Look first at a tyrosine in one of the target's strands. It offers a binder two things at once: a broad aromatic ring to pack against and a backbone that can pair with another strand. The target is bL9, a protein of the large ribosomal subunit in bacteria, and the binder is a nanobody.

The target: MRVILLQDIKGLGKKFDVKEVKSGYARNFLLPKNLAKIATEKSIKEIERQKTIVRKRIENLKEAREAIAEKLKEKEFHFYVEVGEHQEVFGSITKDDVKRAIKDFITFLPPDLEKEILKKIKIDSNRTLKTLGEHLVEVNLGEGLEFQIKAILNQKALNNG

The starting nanobody, our first parent: QVQLVESGGGLVQPGGSLRLSCAASGFTLSDYDMGWFRQDPGKEREFVAALSSSDGSTAYADSVKGRFTISRDNAKNTLYLQMNNPKPEDTAVYYCARLVSLSGRPWNIAVAYWGQGTQVTVSS

This is the structural model for those sequences.
């Protein structure tokens, strides 16, 4: 019996693979649990259509990640912070702060692509930013796209030592 | 798309007054923290004033406190900087900015968008 897998199944195959399986295994396990469906000419054509849609989405996401990376590499992200009497930064600039600045900057994507890319952004920093001046921050947009951005901490000029 | 357009700059006498405007488009100004910055030739941009969207609180650089007032008109989607009693040291290009609120700390800010700037010259 030929079936189309509806999810990855260890030892059998990946989602949307057409596999020949024993009829008892299909009827008593795969089909009742919605792990597979019967492969017909109609269902195979529909799966190929869905594969094409998924492939185009992956390509669109790849292009969007590259466009974002190009714009981010050229931008300086300015943060204005208060310092104490001993030049200590009040509160550090965290990974979440950098991520918020990036998200607020990115407004040129369709909203659905924007949401997908933004939820996968990772800031690869071991420490919060605590000193005035330039910091290079590692950014990962997913799918192996890694680069550095400039985060510049400036004194807000509220505390004169 | 986000745009910030400053106007109202020019030449002003010491002790006079000048009001800068920043027309915002592409977003609702009252939903975001906003600020004014300035830049002397050959120097970094420095903070002048900020206005919080959440509670309407303001912050000012010590050098302008008591002389400059930041405000907004939500109906016109416009930010203002009222510059009273300007001094020659206030001569700079002034920039409107949309800010990013950081970690719930209103004194730490990031700039998301800059305007193109407007020149203010305080003559002697």
């Amino acid at each position: 019996m030929r079936v189309i897998l509806l999810q990855d199944i260890k030892g059998l195959g990946k989602k949307f693979d057409v596999k020949e399986v024993k009829s008892g295994y299909a009827r008593n396990f795969l089909l009742p649990k919605n792990l597979a469906k019967i492969a017909t000419e109609k269902s195979i054509k529909e799966i190929e259509r869905q594969k094409t849609i998924v492939r185009k989405r992956i390509e669109n996401l790849k292009e969007a990640r590259e466009a974002i990376a190009e714009k981010l590499k050229e931008k300086e992200f300015h943060f204005y912070v208060e310092v104490g009497e001993h030049q200590e930064v009040f509160g550090s600039i965290t990974k979440d702060d950098v991520k918020r600045a990036i998200k607020d900057f990115i407004t040129f994507l369709p909203p659905d692509l924007e949401k997908e890319i933004l939820k996968k952004i990772k800031i690869d920093s071991n420490r919060t930013l605590k000193t005035l001046g330039e910091h290079l921050v590692e950014v990962n947009l997913g799918e192996g796209l890694e680069f550095q951005i400039k985060a510049i901490l400036n004194q807000k000029a509220l505390n004169n030592g | 798309q986000v745009q910030l357009v400053e106007s109202g700059g020019g030449l002003v006498q010491p002790g006079g007054s000048l009001r800068l405007s920043c027309a915002a488009s592409g977003f609702t100004l009252s939903d975001y923290d906003m600020g004014w910055f300035r830049q002397d030739p050959g120097k970094e941009r420095e903070f002048v004033a900020a206005l919080s969207s959440s509670d309407g609180s303001t912050a000012y650089a010590d050098s302008v406190k008591g002389r400059f007032t930041i405000s907004r008109d939500n109906a016109k989607n416009t930010l203002y900087l009222q510059m009273n009693n300007p001094k020659p040291e206030d001569t700079a290009v002034y920039y409107c900015a949309r800010l990013v609120s950081l970690s719930g700390r209103p004194w730490n800010i990031a700039v998301a968008y800059w305007g193109q700037g407007t020149q203010v010259t305080v003559s002697s």

That tyrosine is Y80, and residues here are numbered straight along each chain. In the starting model, the binder's I109 pairs with it backbone to backbone, while F37, V111 and W114 pack on its ring. Nearby, target helices present R100, A101, D104 and F105 to the binder's long third loop, CDR3. Structures and outcomes alike are computed: a structure prediction model scores each interface, and nothing here is measured.

Each step mutates the current parent. What would you guess each time?

## Step 1: Y32->P and I109->S

Where does the variant land relative to the parent, with Y32->P in CDR1 and I109->S in CDR3?

Result: Below it, by prediction; the parent stays. I109 pairs with the backbone of target Y80 and packs on target K156, while Y32 only grazes target D104. The model places neither new residue with confidence. Serine is small and polar, so lost greasy contact at 109 is a plausible cause, though the proline may share the blame.

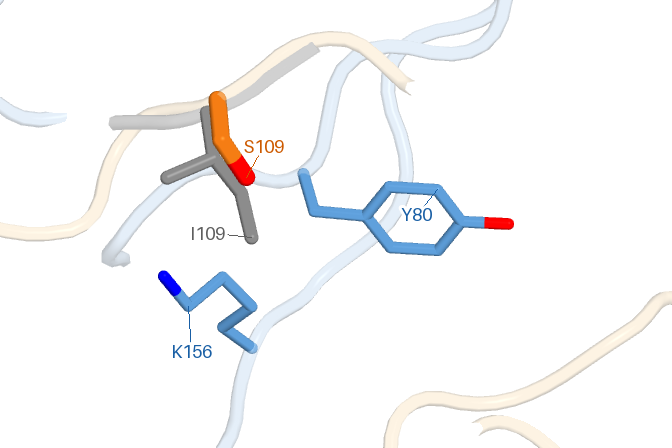
Close-up of I109->S near target residues Y80 and K156, with the old side chain gray, the new one orange and the target blue. Here and below, any dashes link polar atoms that lie close in one sampled model; only those that persist from model to model count as bonds in the text.

## Step 2: V111->K and A112->T

Is this CDR3 double mutant worth synthesizing if the goal is tighter binding?

Result: No, it is predicted to bind far worse, and the parent is kept. V111 pairs with the backbone of target H78 and packs on Y80; A112 rests on D104. Neither replacement settles into a trusted position. A charged lysine probably suits the greasy spot at 111 poorly, but the two mutations aren't separated.

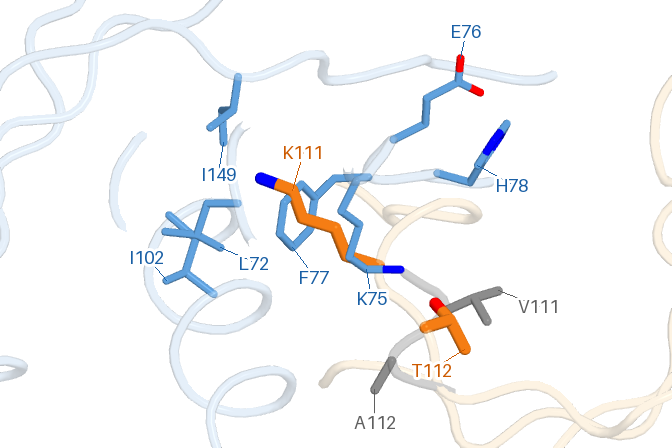
V111->K and A112->T laid onto the earlier design's pose, near target residues K75, F77 and H78.

## Step 3: R98->Y and Y113->N

Up, down or flat: how do these two CDR3 mutations affect binding?

Result: Down, in the model's estimate, so the parent is unchanged. R98 forms a salt bridge with target D104. Y113 packs on target F105 and uses its side chain to hydrogen-bond that residue's backbone. The variant's own contacts are uncertain. Tyrosine carries no positive charge to answer D104, which may explain part of the drop.

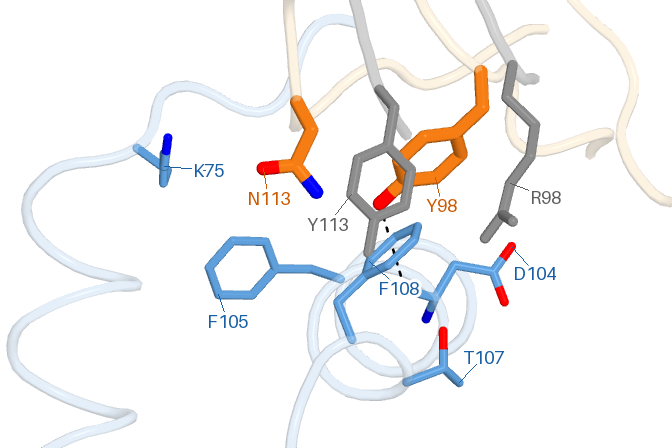
Close-up of R98->Y and Y113->N near target residues D104, F105 and F108.

## Step 4: V100->R and I109->M

Do these mutations, both in CDR3, strengthen or weaken the complex with the target?

Result: They weaken it, according to the prediction, and the parent holds. V100 packs on target R100, A101 and D104, and I109 has the Y80 pairing and K156 contact we met earlier. The new side chains have no reliable placement. An arginine at 100 brings positive charge towards target R100, a likely repulsion, but methionine's share is unknown.

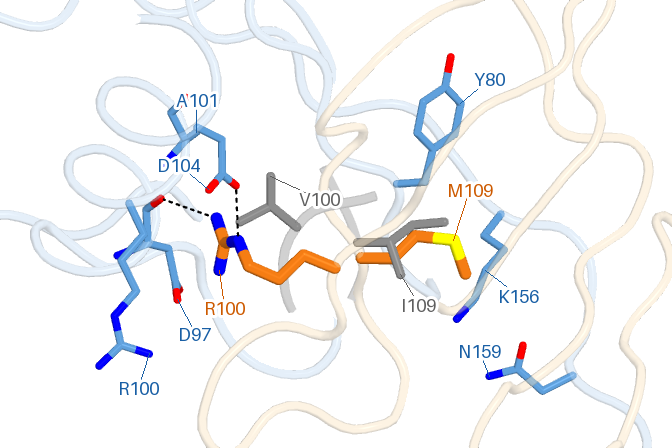
Close-up of V100->R and I109->M near target residues Y80, R100, D104 and K156.

## Step 5: S103->P and R105->K

Would you call this CDR3 pair a gain or a loss for binding?

Result: Seemingly neither; the model calls it a wash, and the parent remains. Yet the contacts look richer. S103 and R105 hardly meet the target, whereas P103 packs on target R100, and K105 forms a salt bridge with D97 and a side-chain hydrogen bond to the backbone of S92. The contacts don't explain why nothing improves. A longer contact list is not, by itself, a better predicted binder.

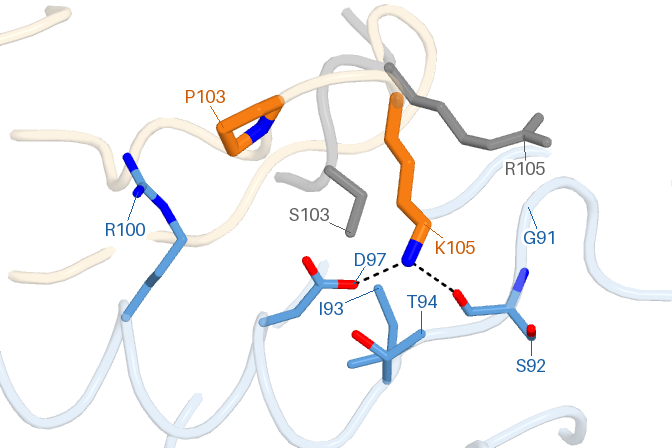
Close-up of S103->P and R105->K near target residues S92, D97 and R100.

## Step 6: V111->N and Y113->Q

In which direction do these two mutations near the end of CDR3 shift affinity?

Result: Downward; affinity is predicted to drop a long way, and the parent stands. V111 pairs with H78 and covers Y80, while Y113 packs on F105. The model can't commit to a pose for either replacement. Both changes swap greasy or aromatic surface for a polar amide, probably a poor trade here. Which one costs more, we can't tell.

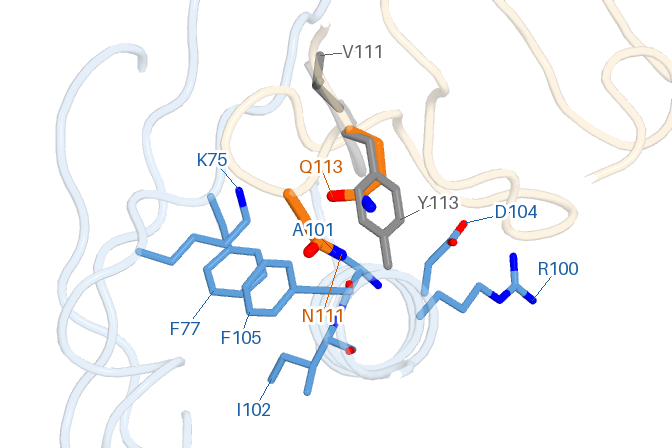
V111->N and Y113->Q laid onto the earlier design's pose, near target residues K75, D104 and F105.

## Step 7: V100->R and N108->D

Where does this variant land, with V100->R back in CDR3 beside a new partner, N108->D?

Result: Far below the parent, by prediction, so nothing is carried forward. V100 packs against target R100, A101 and D104; N108 lies against target V81. The new contacts can't be read with any confidence. Once more, arginine near target R100 puts like charges close together, and aspartate adds a charge beside a greasy valine. Either could hurt.

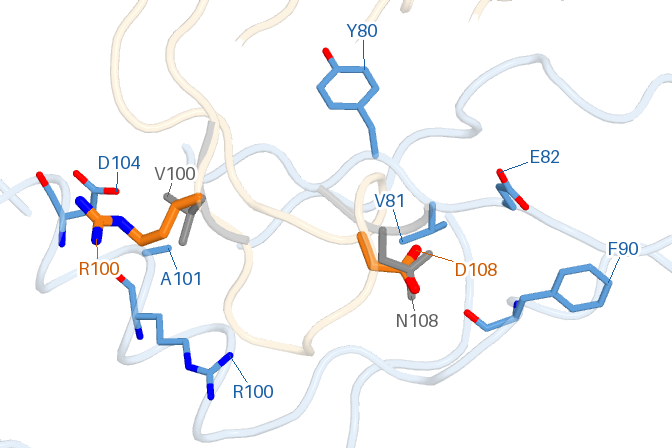
V100->R and N108->D laid onto the earlier design's pose, near target residues V81, E82, R100 and D104.

## Step 8: R98->Y and V100->F

Is it worth making this variant, which puts two aromatic rings into CDR3?

Result: Probably not; it is expected to bind worse, and the parent is retained. R98 gives up its salt bridge with D104, and V100 its snug packing on R100, A101 and D104. Where the rings go is unclear in the model. Phenylalanine is greasy like valine but much bigger, so size may be the trouble at 100, alongside the lost charge at 98.

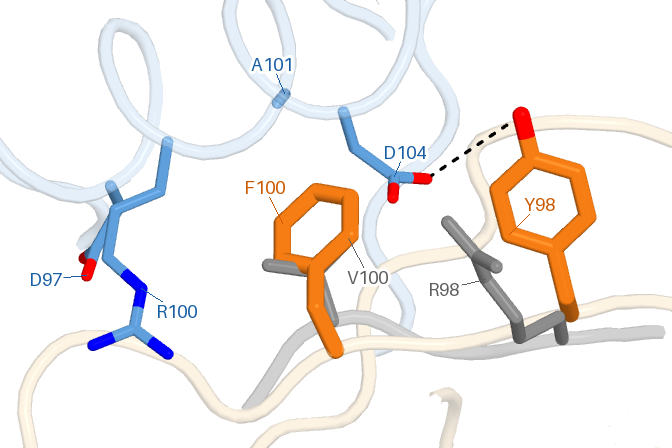
Close-up of R98->Y and V100->F near target residues R100, A101 and D104.

## Step 9: L102->A and A110->N

Up, down or flat for this CDR3 pair?

Result: Down, and steeply, in the prediction; the parent doesn't change. L102 packs on target D97 and A110 on target F79. The replacements have no dependable pose. Alanine offers less surface than leucine, and asparagine puts a polar group where a small greasy one faced a phenylalanine. Both are plausible causes.

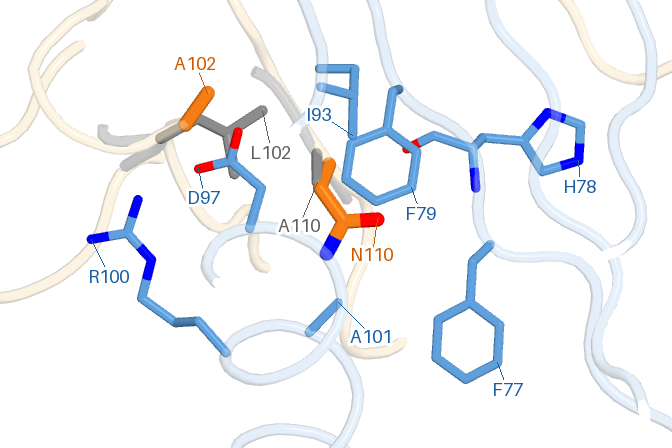
Close-up of L102->A and A110->N near target residues F79, D97 and R100.

## Step 10: L102->W and V111->Y

If shrinking L102 comes with a loss, does enlarging it, together with V111->Y, strengthen or weaken the complex?

Result: It weakens it greatly, the model predicts, and the parent survives again. L102 sits on D97; V111 pairs with H78 and packs on Y80. The bulky newcomers aren't confidently positioned. Both are far larger than what they replace, so crowding is a reasonable suspicion, not a demonstrated cause.

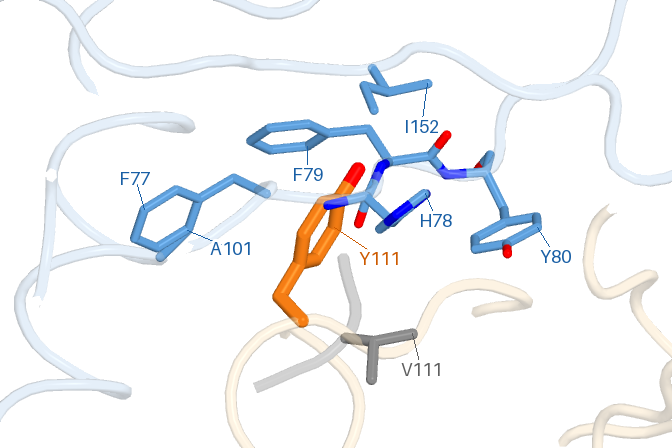
V111->Y laid onto the earlier design's pose, near target residues H78, F79 and Y80.

## Step 11: R98->H and A112->V

Gain or loss: what would you say to these two CDR3 mutations, one of which gives up an arginine that bridges to D104?

Result: Seemingly a gain, and a large one by prediction; this variant becomes the parent. H98 now only brushes D104, so the salt bridge is gone. V112, however, packs on both D104 and F105, and its backbone hydrogen-bonds K75. N108 also gains a side-chain hydrogen bond to the backbone of E82. Valine's extra greasy surface probably helps, but the pair is never split.

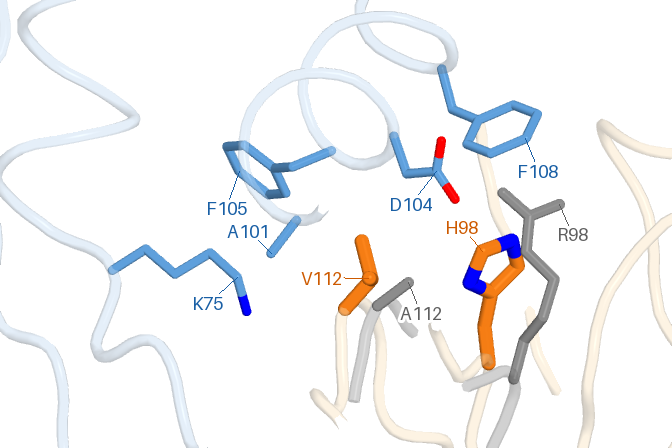
Close-up of R98->H and A112->V near target residues K75, D104 and F105.

## Step 12: R105->F

Which way does this single CDR3 mutation shift affinity?

Result: Upward; affinity is predicted to rise, and R105->F is carried forward. This one stands alone, so the credit is its own. The reason is less clear. R105 hydrogen-bonds the backbone of target F90, while F105 holds no steady contact. Gains appear elsewhere: backbone hydrogen bonds from R45 to Y80 and P106 to K156, and W114 packing on H78. The local contacts don't account for the improvement.

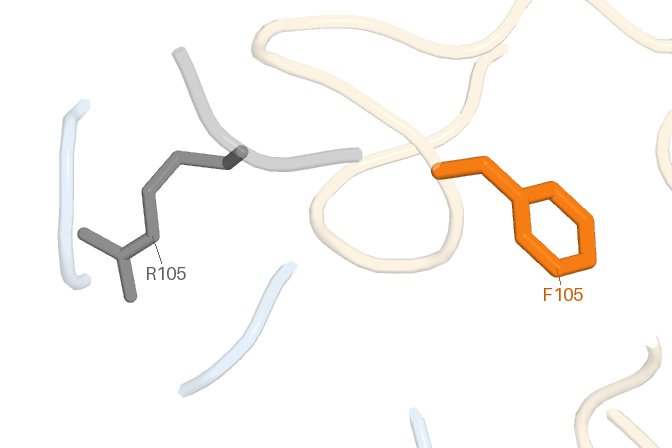
R105->F, with the old binder laid onto the new pose; no target residue lies close enough to be drawn.

## Step 13: G26->E and V112->L

Where does the variant land, with G26->E in CDR1 and V112->L in CDR3?

Result: On par with the parent, by prediction, so the parent stays. At 26, both glycine and glutamate merely graze target F108. L112 keeps the backbone hydrogen bond to K75 and the packing on D104, trading F105 for A101. One greasy side chain replaces another, which fits a flat result.

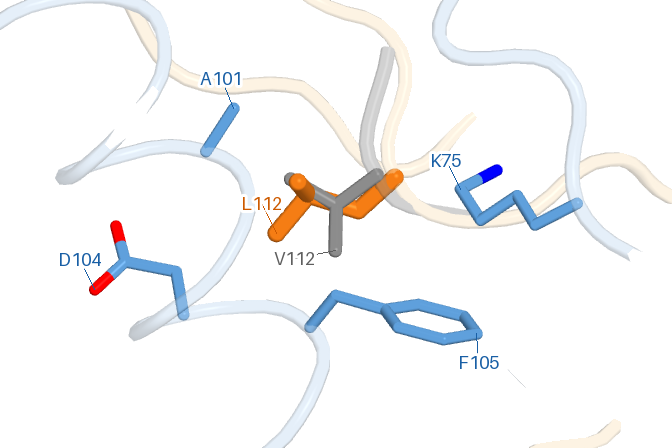
Close-up of V112->L near target residues K75, A101, D104 and F105.

## Step 14: S101->E and I109->V

Is this CDR3 pair worth synthesizing for tighter binding?

Result: Yes, likely; the model predicts better binding, and both mutations join the parent. E101 keeps the backbone hydrogen bond to target R100. V109 keeps its pairing with Y80 but loses the packing on Y80 and K156. Elsewhere, Y32 now packs on D104, F47 pairs with K156 and S103's backbone bonds to D97, while the contacts gained in step 12 from R45, P106 and W114 disappear. The trade is mixed, and the contacts don't say which mutation helps.

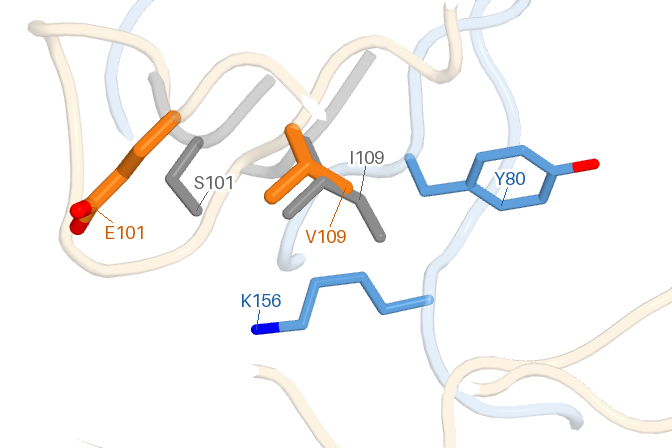
Close-up of S101->E and I109->V near target residues Y80 and K156.

## Step 15: Y113->N

Up, down or flat, now that this CDR3 mutation is tried alone?

Result: Flat, by prediction; the parent keeps Y113. The tyrosine packs on F105 and F108 and hydrogen-bonds the backbone of F105, whereas N113 only skims both residues. In the same model, H98 gains a hydrogen bond to D104, which may offset the loss.

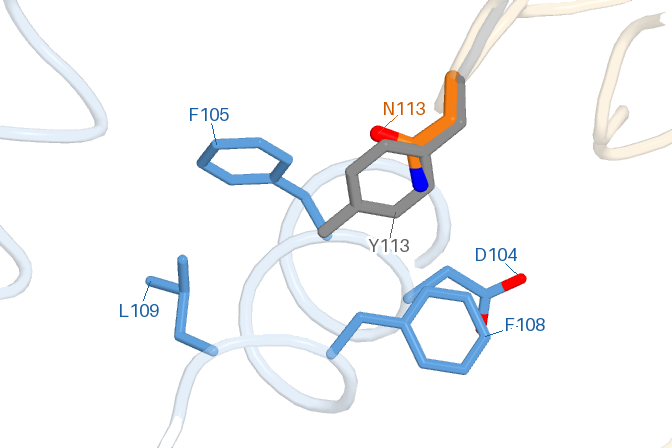
Close-up of Y113->N near target residues D104, F105 and F108.

## What this target wants

The best design is the parent from step 14, carrying R98->H, S101->E, R105->F, I109->V and A112->V. It is predicted to bind far better than the start.

The final sequence: QVQLVESGGGLVQPGGSLRLSCAASGFTLSDYDMGWFRQDPGKEREFVAALSSSDGSTAYADSVKGRFTISRDNAKNTLYLQMNNPKPEDTAVYYCAHLVELSGFPWNVAVVYWGQGTQVTVSS

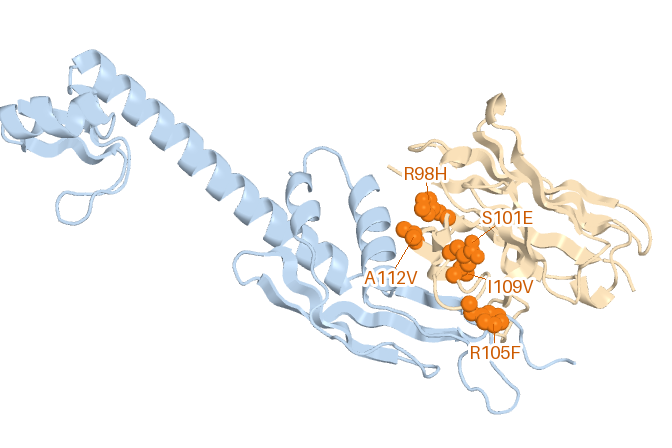
The whole final complex, target pale blue and binder pale orange, with the changed side chains as orange spheres.

The predictions favor a CDR3 that pairs with the target strand at H78 and Y80 and lays compact, greasy side chains over its surroundings. Position 111 looks strictest: lysine, asparagine and tyrosine all accompany large losses, though always with a partner mutation, so valine is the safe choice. At 109, valine is accepted within a winning pair, while serine and methionine appear only in losing ones.

Keep a modest greasy residue at 100, facing target R100 and D104; arginine and phenylalanine both come with losses. Keep leucine at 102, since smaller and larger replacements sit in poor pairs, and leave A110 and N108 alone, with the same caution about partners. At 112, valine and leucine look equally good, while threonine appears only beside the troubled V111->K.

Some positions forgive. The R98 salt bridge with D104 can go, given the right company, and Y113 can become asparagine in the latest parent at no predicted cost. Phenylalanine at 105 is the one gain that stands alone; in the final model it packs on E82 and F90.

Above all, avoid putting charge or polar groups into the greasy stretch, and avoid judging a mutation by its contact count.